# Point mutations in a minibinder against ThiS

The starting design was an 81-residue minibinder that laid its first two helices across strands and neighbouring loops of the thiamine biosynthesis protein ThiS from Mogibacterium. All structures and binding outcomes described here were predicted by computation, and none was measured.

Target sequence: MIRVNGREHEYIKDMTIEELIVALEYNPVRIAVEYMGRILPRSEYGRVVIADGDCIEIVCFMGGG

Starting design: SAAIRRGLQRQFRILKKFAGSVLENLASPNAGASIDHLEANVNLWAIEARRKSREDPALARTVERNIAELRRDVAELKRLQ

A model of the two together, with the target as the first chain:
Amino acid sequence: MIRVNGREHEYIKDMTIEELIVALEYNPVRIAVEYMGRILPRSEYGRVVIADGDCIEIVCFMGGG
Amino acid sequence: SAAIRRGLQRQFRILKKFAGSVLENLASPNAGASIDHLEANVNLWAIEARRKSREDPALARTVERNIAELRRDVAELKRLQ
Repeated sequence: MIRVNGREHEYIKDMTIEELIVALEYNPVRIAVEYMGRILPRSEYGRVVIADGDCIEIVCFMGGG
Repeated sequence: SAAIRRGLQRQFRILKKFAGSVLENLASPNAGASIDHLEANVNLWAIEARRKSREDPALARTVERNIAELRRDVAELKRLQ
């Protein structure tokens, strides 16, 4: 299991942060990703492979109506 | 309300951490894109934070101070790159 925003999620071998963002239907330009306590640059989303037990925080910024 | 204040404080702290991460990685070839990404999120946050604090003058003053700080962070990052 992994943790996403404080909730348990299924661990999927070889899934990247980018694939998780897509699977959860986030807009990558409107979010900040904190991976294991550090802000992950968007350029790294496709490179970082999630390990079992990882903690991920995804914060979405909602602007204007 | 206390819930709105806590939520805005959490989001502000994340944006400060984001700015710090960009600063730590200014040598990266992706630094410019990271600055742009940070700036876009600061702009979105500013709109929402102002809206949520509109009827709470003390919170609105805090929000304006926080927006100004984040915009200074973005400007400094642009200067350094």

On binder helix 1, R10 and K17 formed salt bridges with target E57 and E34, respectively, while I14 and F18 covered a patch that included target A32, I39 and V59. On helix 2, H37 and N41 hydrogen-bonded to the target backbone around I31. Side chains from both helices surrounded target F61. Each step tested a mutation in the best design so far, termed the incumbent.

## 1. I35->L

Binder I35, on helix 2, had no persistent contact with the target. In the prediction, I35->L appeared to improve binding greatly, and it was carried forward. Leucine made no lasting contact either, so the interface did not explain the gain; its greater helix propensity may have contributed.

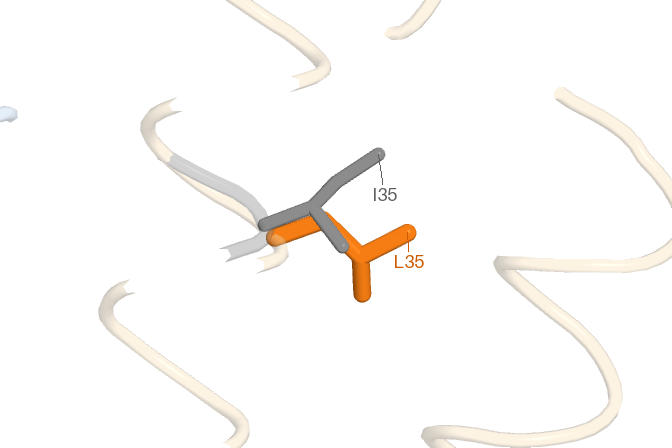
Binder I35->L, with the old side chain gray and the new one orange; target residues, blue in close-ups, are too distant to be drawn here. Throughout, dashed lines are the polar contacts of just the one model drawn; the discussion ignores those that don't recur across predictions.

## 2. F18->Y

Binder F18, on helix 1, rested against target A32 and I39. Predicted binding of the F18->Y variant was weaker than that of the incumbent. Tyrosine kept these contacts, while the hydrogen bond from binder N41 moved from the backbone of target I31 to V29. The added hydroxyl probably suited this nonpolar patch poorly.

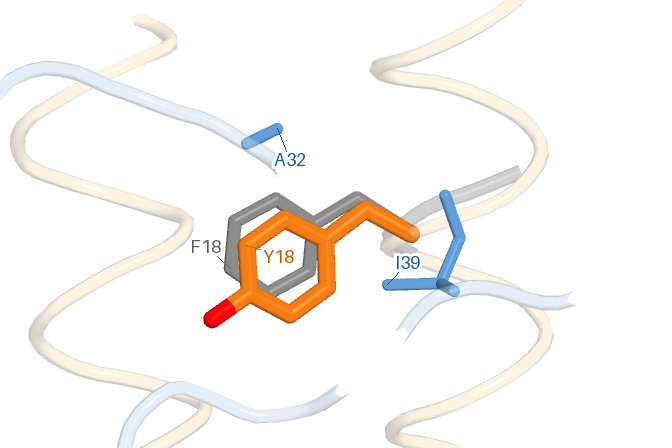
Binder F18->Y beside target A32 and I39.

## 3. R10->G

Binder R10, on helix 1, formed a salt bridge with target E57. With R10->G, modelled binding weakened sharply. Glycine had no stable contact with the target, suggesting that the charge pair mattered; it may also have loosened the helix.

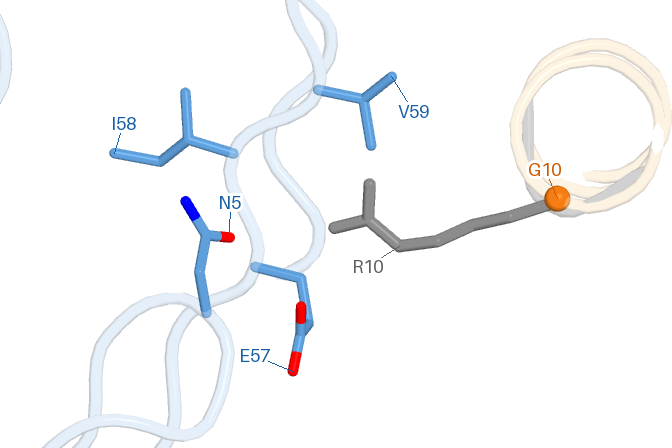
Binder R10->G with target N5, E57, I58 and V59.

## 4. H37->R

In the incumbent, H37 on helix 2 hydrogen-bonded to the backbone of target P28, V29 and I31 and leaned on V29. For the H37->R variant, predicted affinity fell steeply. The binder could no longer be placed reliably on the target. Arginine was perhaps too long and flexible to reproduce the bonds of the compact imidazole ring.

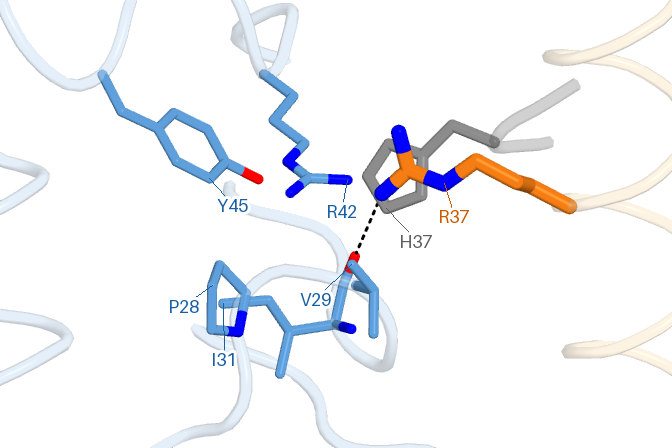
Binder H37->R with target P28, V29, I31, R42 and Y45.

## 5. N41->F

Binder N41, on helix 2, touched target R30 and F61 and hydrogen-bonded to the backbone of I31. In the model, N41->F appeared to compromise binding severely. The ring contacted target R30, I31, A32 and F61, but binder Q11, F18 and H37 lost their packing against target F61, A32 and V29, respectively. Its bulk plausibly displaced these neighbours.

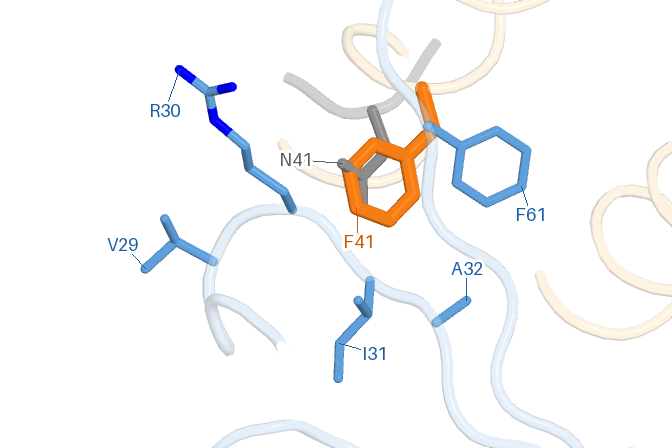
Binder N41->F among target V29, R30, I31, A32 and F61.

## 6. H37->S

This step put serine in place of binder H37, which bonded to the backbone of target P28, V29 and I31. H37->S was predicted to impair binding greatly. No dependable binding mode emerged. Although serine can form hydrogen bonds, it was probably too short to span these backbone groups.

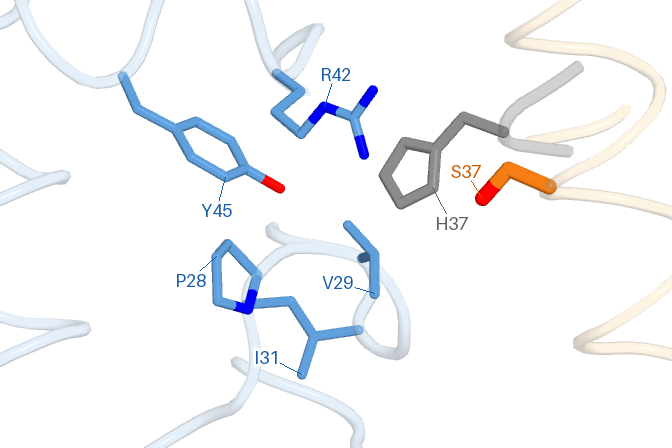
Binder H37->S near target P28, V29 and I31.

## 7. H37->I

Isoleucine next replaced binder H37, which lay against target V29 and bonded to the surrounding backbone. Computed binding of the H37->I variant was far weaker than that of the incumbent. Its placement on the target was uncertain. Together, the charged, small polar and hydrophobic replacements suggested that the site required both the shape and the hydrogen bonding of histidine.

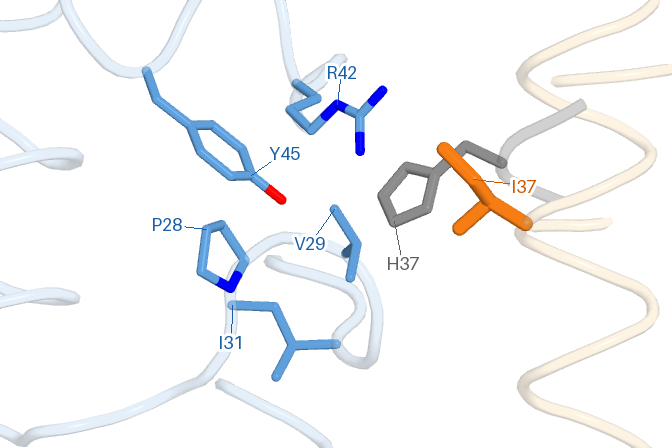
Binder H37->I near target P28, V29 and I31.

## 8. R10->S

Binder R10, the salt-bridge partner of target E57, was changed to serine. With R10->S, predicted binding weakened markedly. Serine kept no regular contact with the target. Because serine and glycine fared alike, loss of the long, positively charged side chain was the simplest explanation for both.

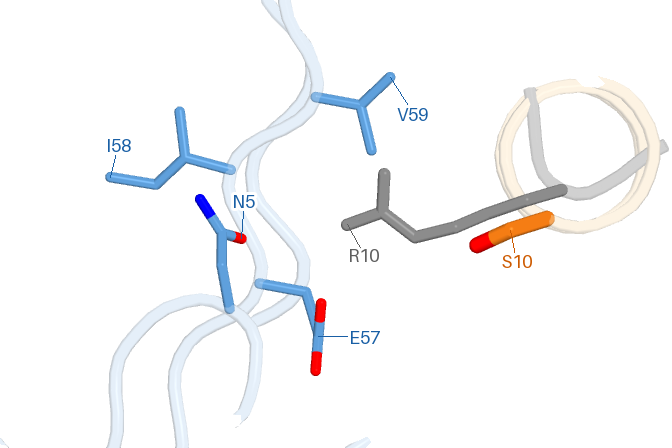
Binder R10->S with target N5, E57, I58 and V59.

## 9. E48->Q

Binder E48, on helix 2, only grazed target G63. For the E48->Q variant, computed affinity fell relative to the incumbent. Glutamine settled against target M62, which did not account for the decline. As the two side chains are similar in size, the negative charge may have been useful.

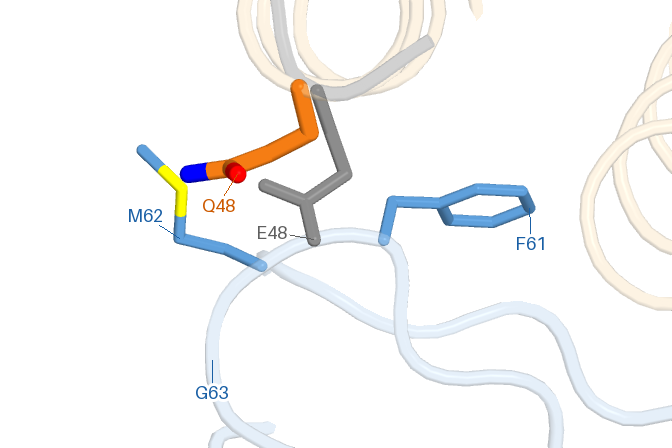
Binder E48->Q beside target F61, M62 and G63.

## 10. L15->A

Binder L15, on helix 1, lay against target F61. L15->A appeared neutral in the prediction, and the incumbent was retained. Alanine still reached F61. Among other small shifts, binder L44 lost contact with F61 and binder H37 gained contact with target R42. The full bulk of leucine seemed dispensable.

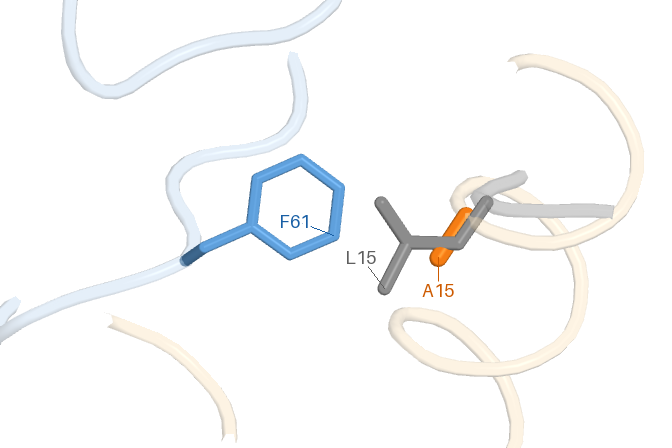
Binder L15->A beside target F61.

## 11. F18->L

Leucine replaced binder F18, whose ring covered target A32 and I39. F18->L was predicted to impair binding severely. The model gave no trustworthy arrangement of the complex, so new contacts could not be assigned. Hydrophobicity alone was apparently insufficient at this position.

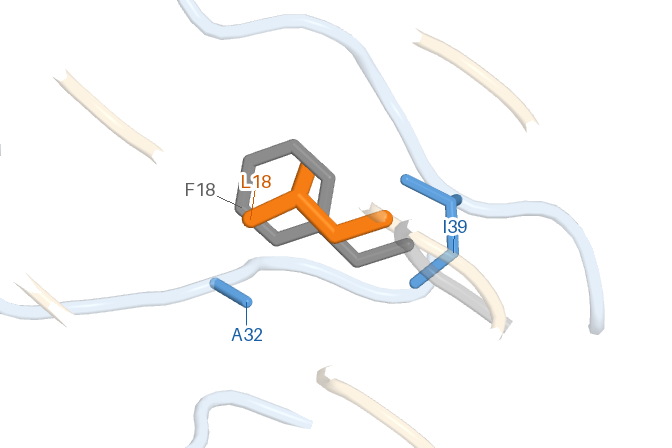
Binder F18->L beside target A32 and I39.

## 12. A40->F

Binder A40, on helix 2, made no sustained contact with the target. Predicted binding of the A40->F variant was stronger than that of the incumbent, and the mutation was kept alongside I35->L. The ring reached target V29, probably burying nonpolar surface that alanine had left exposed. Binder H37 also met target R42, and the hydrogen bond from binder N41 shifted from the backbone of target I31 to V29.

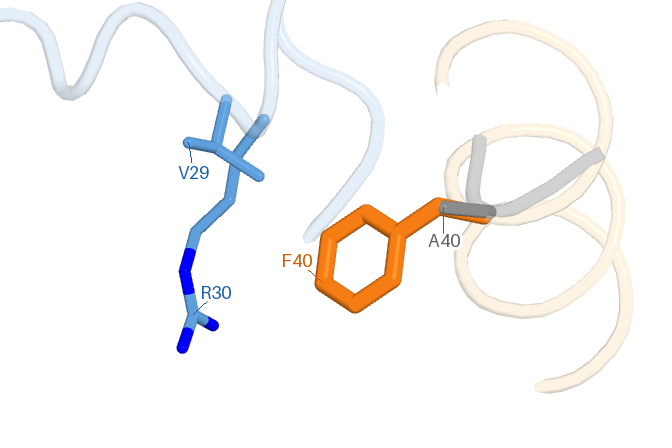
Binder A40->F beside target V29 and R30.

## 13. Q11->Y

In the new incumbent, Q11 on helix 1 contacted target V59 and F61 and hydrogen-bonded to the backbone of C60. With Q11->Y, modelled binding weakened greatly. The binder's position on the target became uncertain. A rigid aromatic ring likely could neither fit the space nor reproduce the amide's hydrogen bond.

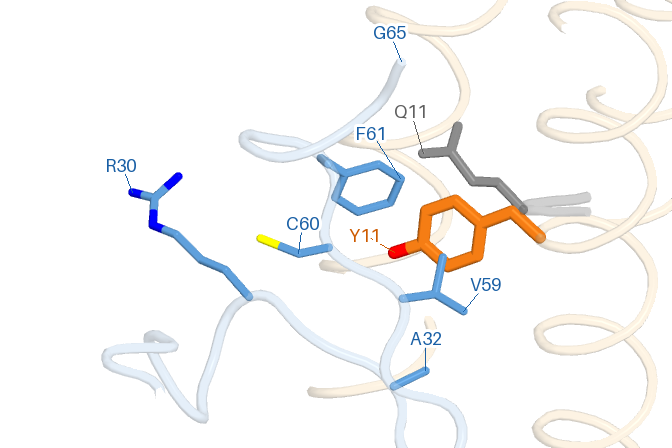
Binder Q11->Y with target residues including V59, C60 and F61.

## 14. N41->L

Binder N41 now bonded to the backbone of target V29 and touched R30 and F61. For the N41->L variant, predicted affinity rose, and the mutation joined I35->L/A40->F in the incumbent. Leucine nestled against target R30, I31, A32 and F61. Binder L44 moved from target M62 to G63, binder I47 also reached G63, and binder E48 bonded to the M62 backbone. Meanwhile, binder H37 gave up its bond to target P28 and its packing against V29.

Leucine touched the same residues as phenylalanine had in step 5, suggesting that the site welcomed a hydrophobic group of moderate size. Only leucine was tested with A40->F present, however, so size may not have been the whole difference.

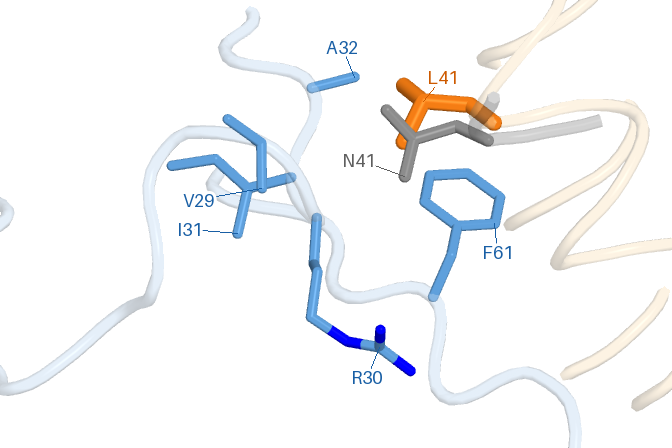
Binder N41->L among target V29, R30, I31, A32 and F61.

## 15. F18->I

Binder F18, still seated on target A32 and I39, was changed to isoleucine. In the model, F18->I appeared to compromise binding. Isoleucine retained I39 but lost A32. Helix 2 gained some packing, but binder R10 and Q11 lost hydrogen bonds to target N5 and C60, and binder I14 lost contact with target E34. Taken with the tyrosine and leucine results, this suggested that a flat, wholly nonpolar ring seated helix 1 best.

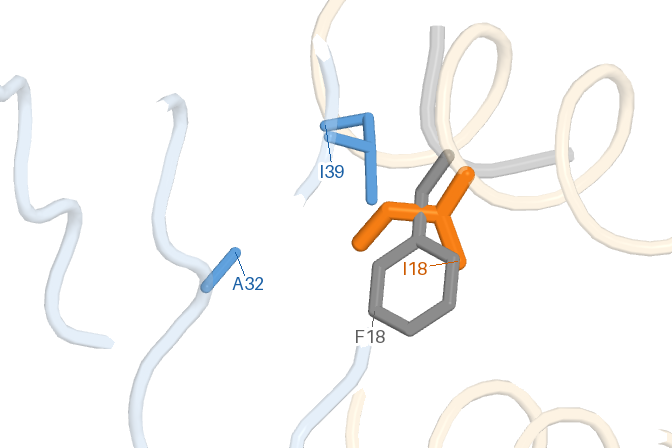
Binder F18->I beside target A32 and I39.

## 16. L15->M

Methionine replaced binder L15, which abutted target F61. L15->M appeared to have no appreciable effect on predicted binding and was not adopted. Methionine maintained the F61 contact, while binder K17 took over from I14 in packing against target E34. A flexible nonpolar chain seemed to serve about as well as leucine.

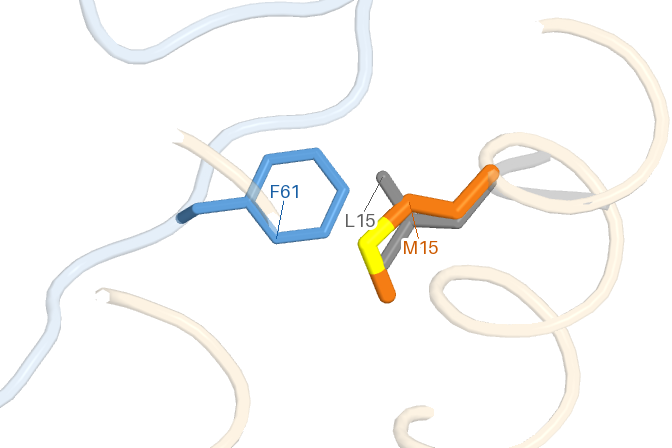
Binder L15->M beside target F61.

## 17. L15->I

Binder L15, in contact with target F61, was exchanged for its β-branched isomer. Computed binding of the L15->I variant was on par with that of the incumbent, which remained in place. Isoleucine also touched F61, and contacts gained elsewhere, including a hydrogen bond from binder R51 to the backbone of target G63, brought no clear benefit. The position seemed tolerant of varied nonpolar shapes.

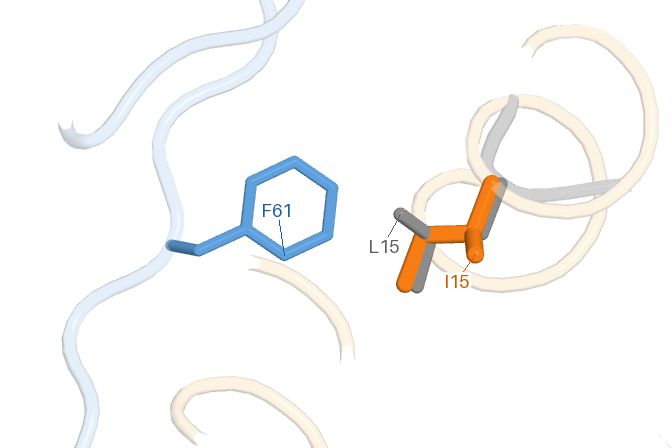
Binder L15->I beside target F61.

## Final design and target preferences

The best design carried I35->L/A40->F/N41->L. It was predicted to bind far better than the starting design, and its interface was modelled with confidence.

Final design: SAAIRRGLQRQFRILKKFAGSVLENLASPNAGASLDHLEFLVNLWAIEARRKSREDPALARTVERNIAELRRDVAELKRLQ

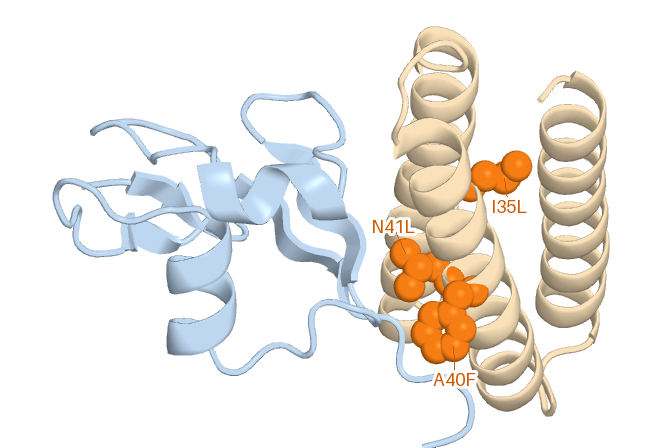
The final complex, with the target pale blue, the binder pale orange and the side chains of I35->L/A40->F/N41->L as orange spheres.

The predictions favored a hydrophobic core, with binder F18 over target A32 and I39, binder F40 on target V29, and binder L41 among target R30, I31, A32 and F61. Around it they favored specific polar side chains: R10 paired with target E57, Q11 bonded to the backbone of target C60, and H37 bonded to that of target V29 and I31. Glutamate was preferred to glutamine at binder position 48, and leucine was strongly preferred to isoleucine at position 35, although it lay outside the interface. Position 15 accepted alanine, methionine or isoleucine about as well as leucine.

The predictions disfavored shortening and neutralizing binder R10, every tested replacement of H37 or F18, and the large aromatic rings tried at positions 11 and 41. Added aromatic bulk was favored at position 40, where it reached the target without replacing an existing contact.